# Substitutions in a minibinder against Coccinia grandis lectin

The target was the lectin from Coccinia grandis.

Target sequence: LNQEKLSSTHFLLFPRAATLTWSDDTRYWSWNPVDFCGYQLEEAQLSRVSWFDCRWTVNTTDLKTNVWYNVFLKVQMGSGASGWNTPLNLELEMPNGSKQASQVVLNDRPRDVWFKLQMGNLMVSDSETCGALRMSLYNHQTNWKMGATLGPLALEA

Starting binder sequence: NSFDFDEDSDRFAAYIENIEEEQFGDIADQVRMLFKIAFKNATEEERKKLKKKLLKAFKKFEDKPEILKKLYEILDEALQ

Computed backbone of the complex, before any changes:
Amino acid sequence: LNQEKLSSTHFLLFPRAATLTWSDDTRYWSWNPVDFCGYQLEEAQLSRVSWFDCRWTVNTTDLKTNVWYNVFLKVQMGSGASGWNTPLNLELEMPNGSKQASQVVLNDRPRDVWFKLQMGNLMVSDSETCGALRMSLYNHQTNWKMGATLGPLALEA
Amino acid sequence: NSFDFDEDSDRFAAYIENIEEEQFGDIADQVRMLFKIAFKNATEEERKKLKKKLLKAFKKFEDKPEILKKLYEILDEALQ
Repeated sequence: LNQEKLSSTHFLLFPRAATLTWSDDTRYWSWNPVDFCGYQLEEAQLSRVSWFDCRWTVNTTDLKTNVWYNVFLKVQMGSGASGWNTPLNLELEMPNGSKQASQVVLNDRPRDVWFKLQMGNLMVSDSETCGALRMSLYNHQTNWKMGATLGPLALEA
Repeated sequence: NSFDFDEDSDRFAAYIENIEEEQFGDIADQVRMLFKIAFKNATEEERKKLKKKLLKAFKKFEDKPEILKKLYEILDEALQ
């Protein structure tokens, strides 16, 4: 499993916990081992894809109630990264269907450093917030997207 | 691999419709793989609807017979 609960208020999903289109095709994705707090996990390093699509699902029963979580994804743009001049869509959908959506353009982000992409925030407070939490990261423009590395998705209070 | 008809069918049709002629050879393998995933995950009713949306997108290529031929081949493969 690539899902780690570090404490009652910190929850990490490494990319193997995601549904990442073409993830098993080594022409498009490489999987780099990392040691994170003693856990042997993997980062997803993109060679190139045209249909960029990554999704996570978390059951809110894994989260502490009545606590605000900030949700973010760590991403690194490699020195050769390209194709990120069109918007990347970020979505967070609560179990009741309510959705937080935003767009970001990554082409001008600094290279070879990790940065955070804000996916949204949430609190599990009642039955309408119980169930599947869905997060999506996608760009379906036809151009090749190249050279980004996906790290963990974090839910932090 | 993930493809949900309700969320993705219009996005997929738009993706196909927006392929530039000079791009097609370079992305054809991903196009073929997307077709296979999209139809594999679809119900019978969704397959009919998806086919209709994609045939509408193929009209973009009516004056580009080599691409159109390849798209029909790819669609036929996915429908098997």

All structures and effects on binding described here were computed, and none was tested by experiment.

## Step 1: asparagine 1 to methionine, serine 2 to glutamine, tyrosine 15 to histidine

This variant's predicted binding was far weaker than that of the starting binder, which remained the working design. In the binder's opening loop, Met1 rested against target Thr21, replacing a hydrogen bond to the Trp22 backbone, and Gln2 lost serine's bond to target Arg55. In helix 1, His15 bonded to the target's His140 backbone instead of Ser50 and no longer contacted Gln141. Histidine may have been too short to replace tyrosine, although the loop substitutions could also have mattered.

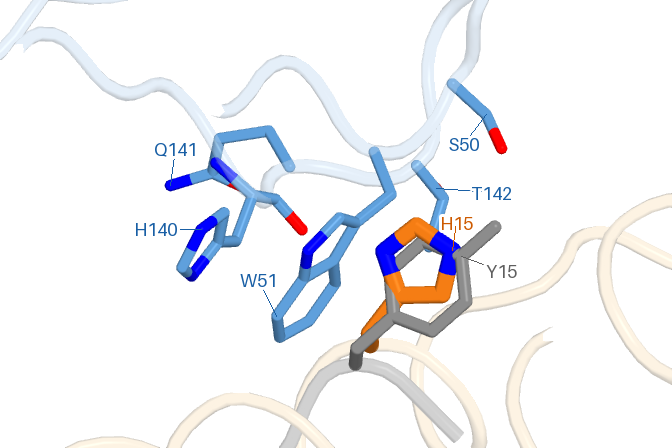
Tyrosine 15 to histidine, with the old side chain gray, the new one orange, and target Ser50, Trp51 and His140 among the residues in blue. These views use one predicted model apiece and draw its polar contacts as dashes; some don't hold up in repeat predictions, and the text doesn't count them.

## Step 2: aspartate 26 to tyrosine, aspartate 29 to glycine, glutamine 30 to tyrosine

Modelled binding was greatly diminished by these helix 2 substitutions, and they were discarded. The binder's Asp26 and Asp29 had formed salt bridges with target Arg48 and Arg27, respectively, whereas their replacements made no lasting contact. Tyr30 gained hydrogen bonds to the target's Trp22 and Trp51 backbone, but these apparently could not make up for the missing charge pairs. Glycine may also have loosened the helix.

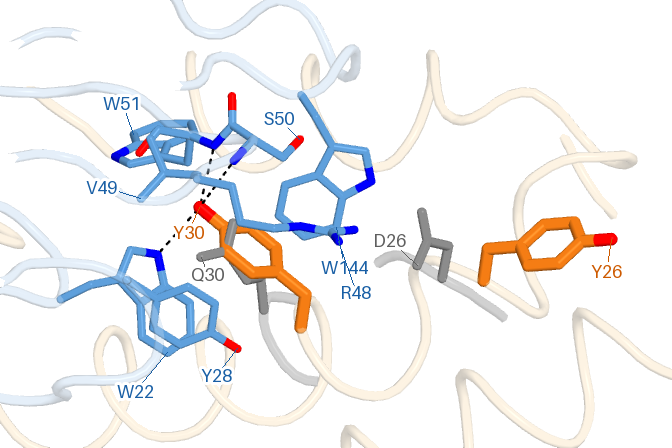
Glutamine 30 to tyrosine and aspartate 26 to tyrosine, with target Trp22, Arg48, Trp51 and Trp144.

## Step 3: aspartate 4 to tryptophan, arginine 11 to glutamate, tyrosine 15 to threonine

This variant was predicted to associate far less readily than the working design and was dropped. It could not be placed reliably on the target, so its contacts were unknown. The binder's Arg11 had paired with target Glu91 and lain against Tyr138 and His140. Reversing that charge beside an acid, while also removing the binder's Tyr15 ring, plausibly undermined the attachment of helix 1.

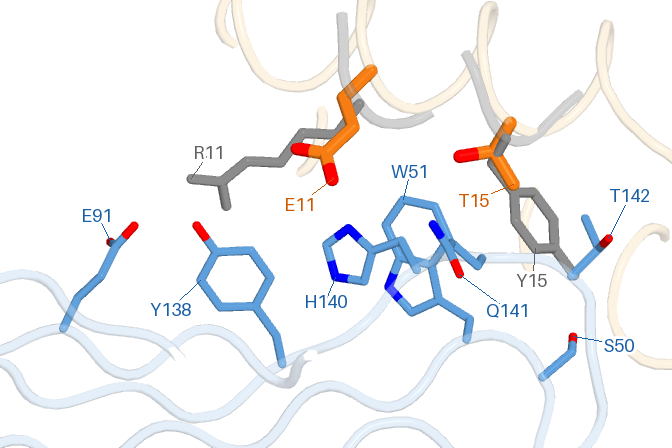
Arginine 11 to glutamate and tyrosine 15 to threonine, with target Trp51, Glu91 and Tyr138.

## Step 4: serine 2 to asparagine, serine 9 to methionine, aspartate 76 to glycine

In this variant the computed interaction was weakened, and the working design stood. Asn2 still touched target Thr19 but lacked serine's hydrogen bond to Arg55, and the bridge from binder Asp29 to target Arg27 also disappeared. Binder positions 9 and 76 had no persistent target contact before or after, so any effect there was probably indirect, such as glycine destabilizing helix 4.

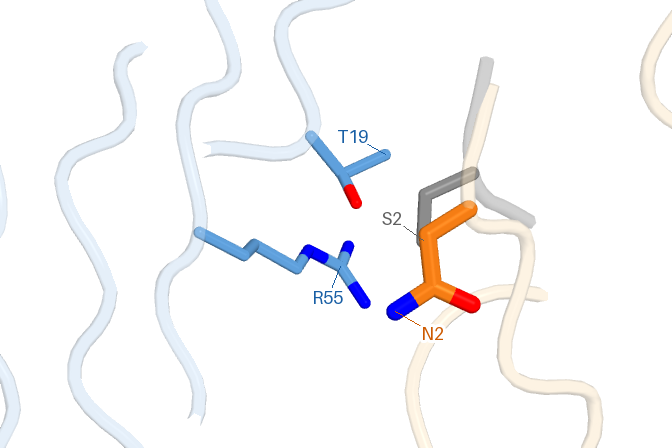
Serine 2 to asparagine, with target Thr19 and Arg55.

## Step 5: aspartate 8 to alanine, glutamine 23 to serine, isoleucine 27 to asparagine

Predicted affinity declined sharply, and the substitutions were not kept. No dependable bound arrangement emerged, leaving only the old contacts as clues. The binder's Asp8 had paired with target Arg55, its Gln23 had hydrogen-bonded to target Thr142, and its Ile27 had leaned on target Trp144. A charge pair, a polar link and a hydrophobic contact were thus put at risk together.

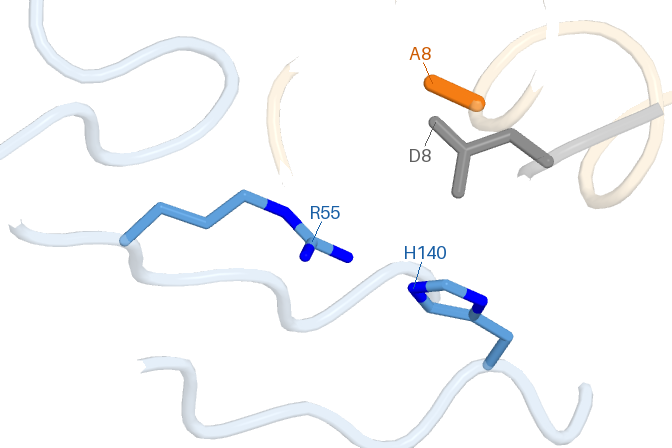
Aspartate 8 to alanine, with target Arg55 and His140.

## Step 6: arginine 11 to tryptophan, aspartate 26 to glutamine

This pair was expected to make the design bind far worse and was set aside. The binder's position on the target was too uncertain to reveal new contacts. Both replacements were neutral, so neither could preserve the original salt bridges to target Glu91 and Arg48, which may have contributed.

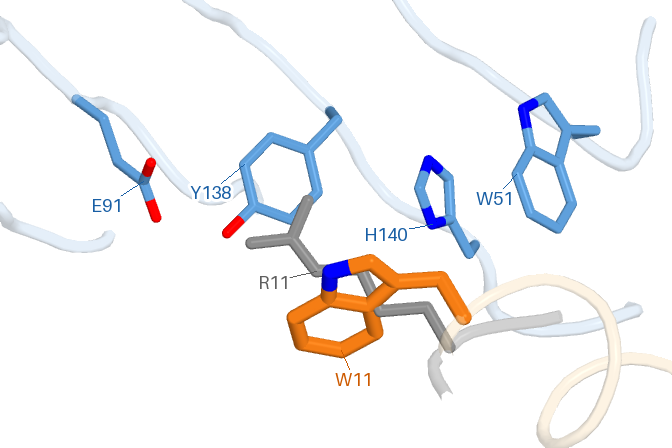
Arginine 11 to tryptophan, with target Glu91, Tyr138 and His140.

## Step 7: phenylalanine 12 to isoleucine, aspartate 26 to glutamine

This variant's modelled binding was weaker than that of the working design, which was retained. Ile12 settled against target Trp51, which phenylalanine had only grazed. Gln26 kept the hydrogen bond and packing with target Trp144 but lost the salt bridge to Arg48. That suggested a role for aspartate's charge that a neutral amide could not fill.

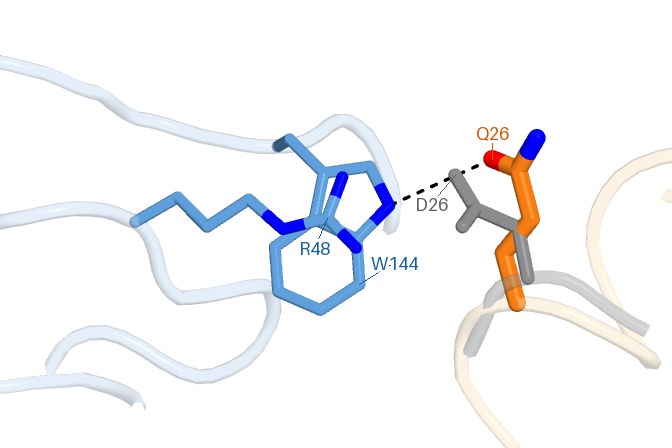
Aspartate 26 to glutamine, with target Arg48 and Trp144.

## Step 8: glutamate 7 to arginine, phenylalanine 12 to leucine, leucine 71 to phenylalanine

Predicted binding was enhanced by these substitutions, and all three entered the working design. In helix 1, Glu7 had sat near the like-charged target Glu93. Arg7 instead formed a salt bridge with target Glu91 and a hydrogen bond with Ser136, though it also approached the target's positive Arg55. Leu12 nestled against target Trp51, while Phe71 in helix 4 made no stable contact. Better charge matching and closer hydrophobic packing were both plausible causes, but their shares could not be separated.

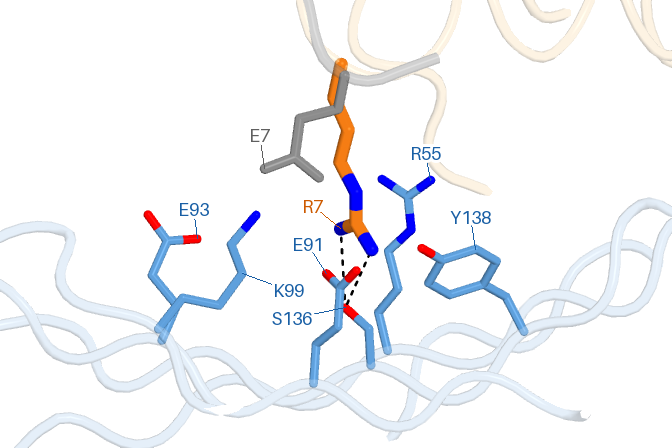
Glutamate 7 to arginine, with target Arg55, Glu91, Glu93 and Ser136.

## Step 9: serine 9 to alanine, isoleucine 27 to leucine

This variant was computed to associate more readily and became the working design. In the previous step, binder Ile27 had left target Trp144 and lay against Ser50 and Thr142. Leu27 regained Trp144, whose broad ring suited a hydrophobic partner. Ala9 had no sustained target contact. Alanine and leucine both favor helices more than the residues they replaced, so a steadier binder may also have helped.

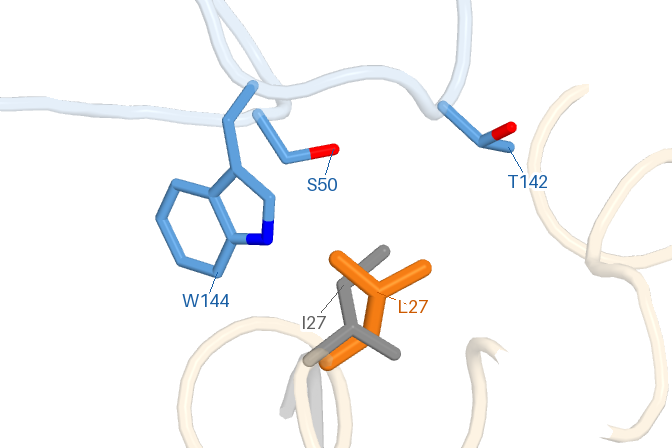
Isoleucine 27 to leucine, with target Ser50, Thr142 and Trp144.

## Step 10: tyrosine 15 to leucine, aspartate 26 to tryptophan

Here the modelled interaction was greatly weakened, and neither substitution was carried forward. Leu15 only skimmed the surface where tyrosine had bonded to target Ser50 and pressed against Trp51 and Thr142. Trp26 lay on target Asn143 and Trp144 but offered Arg48 no opposite charge. The binder's Arg7 and Arg11 also lost their bridges to target Glu91. Hydrophobic side chains seemed poor substitutes for these polar contacts.

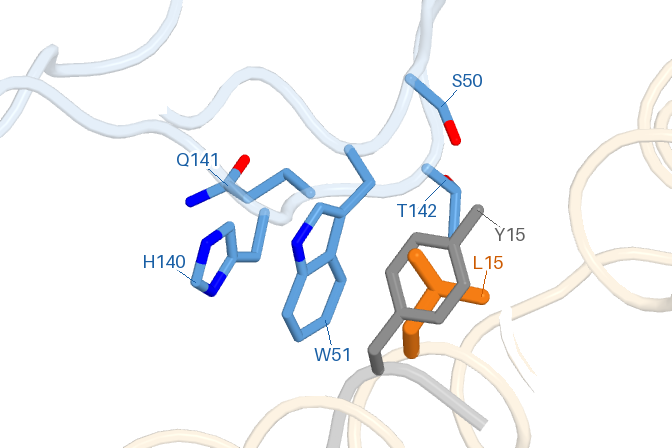
Tyrosine 15 to leucine, with target Ser50, Trp51 and Thr142.

## Step 11: alanine 28 to glutamate, lysine 36 to arginine

Predicted affinity improved slightly, and both substitutions joined the working design. Neither helix 2 position engaged the target consistently before or after, so their contacts did not explain the gain. Elsewhere, the backbones of binder Asn1 and Ser2 gained hydrogen bonds to target Arg55, and binder Arg7 added a bridge to target Asp53. The binder's Arg11 lost its bridge to target Glu91 and hydrogen bond to Tyr138, suggesting that these were dispensable in this design.

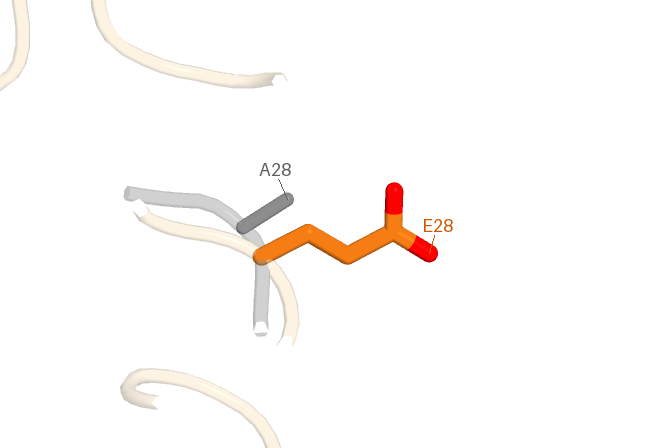
Alanine 28 to glutamate, with no target residue near enough to be drawn.

## Step 12: leucine 12 to methionine, aspartate 26 to glutamine, methionine 33 to phenylalanine

These substitutions were predicted to make the design bind worse and were not adopted. Met12 maintained contact with target Trp51. Phe33 reached target Thr21 as well as Trp22, but its binder neighbor Leu34 lost contact with that tryptophan. As in step 7, Gln26 held target Trp144 without the Arg48 salt bridge, again pointing to the missing charge without isolating it.

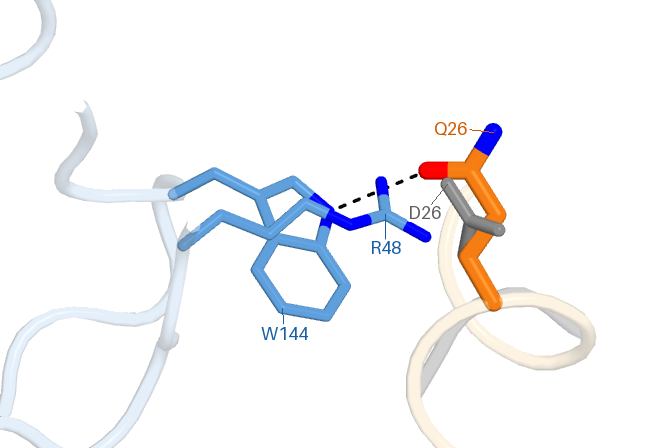
Aspartate 26 to glutamine, with target Arg48 and Trp144.

## Step 13: arginine 7 to asparagine, glutamine 30 to isoleucine

This variant's computed binding was far weaker than that of the working design, which stayed unchanged. The short, neutral Asn7 lost arginine's bridges to target Asp53 and Glu91, its hydrogen bond to Ser136 and its contact with Tyr138. Ile30 still fitted against target Trp22, Tyr28 and Trp144, but its side chain could not hydrogen-bond to the Ser50 backbone. Either substitution, or both, could have caused the decline.

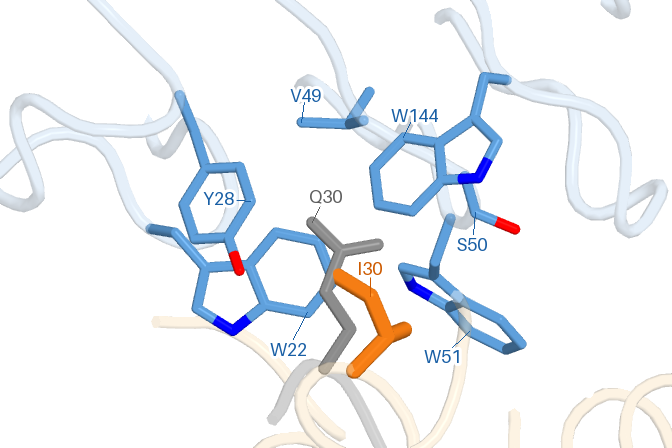
Glutamine 30 to isoleucine, with target Trp22, Tyr28, Ser50 and Trp144.

## Step 14: arginine 11 to tryptophan, aspartate 26 to tryptophan

Expected binding was greatly diminished by this pair, and it was rejected. Both rings found partners, Trp11 against target Tyr138 and His140, and Trp26 against target Arg48 and Trp144. However, the salt bridge to Arg48 was gone, and binder Arg7 lost its contacts with target Asp53 and Tyr138. Added aromatic surface apparently did not compensate for the lost charge pairing.

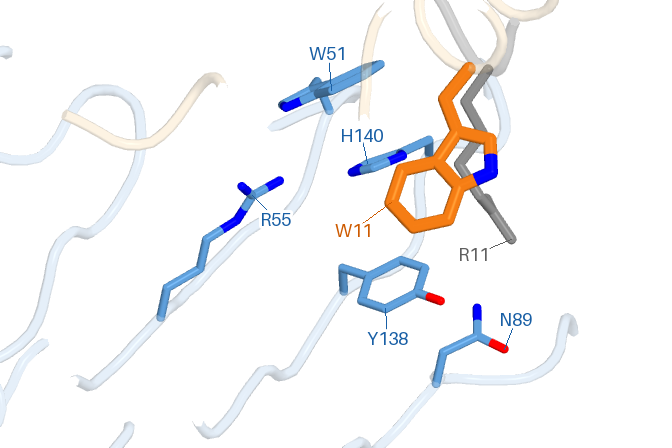
Arginine 11 to tryptophan, with target Arg55, Tyr138 and His140.

## The substitutions carried forward

The best design was the one from step 11, whose predicted binding was far better than at the start and whose interface was modelled with confidence. It combined glutamate 7 to arginine, serine 9 to alanine, phenylalanine 12 to leucine, isoleucine 27 to leucine, alanine 28 to glutamate, lysine 36 to arginine and leucine 71 to phenylalanine.

Final binder sequence: NSFDFDRDADRLAAYIENIEEEQFGDLEDQVRMLFRIAFKNATEEERKKLKKKLLKAFKKFEDKPEILKKFYEILDEALQ

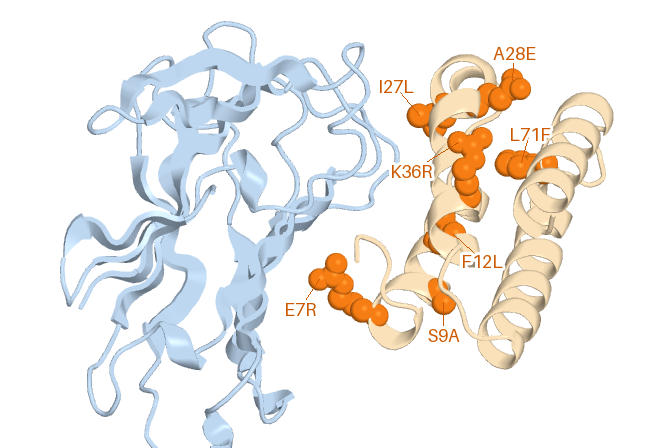
The whole final complex, with the target pale blue, the binder pale orange and side chains that differ from the start as orange spheres.

## What the predictions favored

Because substitutions always came in groups, preferences at single positions remained inferences. The predictions favored charges that complemented the target: arginine at binder position 7 for Asp53 and Glu91, and aspartates at 8, 26 and 29 for Arg55, Arg48 and Arg27, respectively. Every variant lacking the binder's Asp26 fared worse.

They also favored aliphatic side chains against the target's tryptophans, with leucine at binder position 12 for Trp51, leucine at 27 for Trp144, and methionine at 33 and leucine at 34 for Trp22. The binder's Tyr15 and Gln30 combined packing with hydrogen bonds to target Ser50, its Arg11 lay along target Tyr138, and its Gln23 and opening loop bonded to target Thr142 and Arg55.

The changes to avoid, on these predictions, were neutralizing the binder's interface charge pairs, putting tryptophan or glutamate at position 11, placing an aromatic ring at 26, and giving up the Ser50 hydrogen bonds made from positions 15 and 30.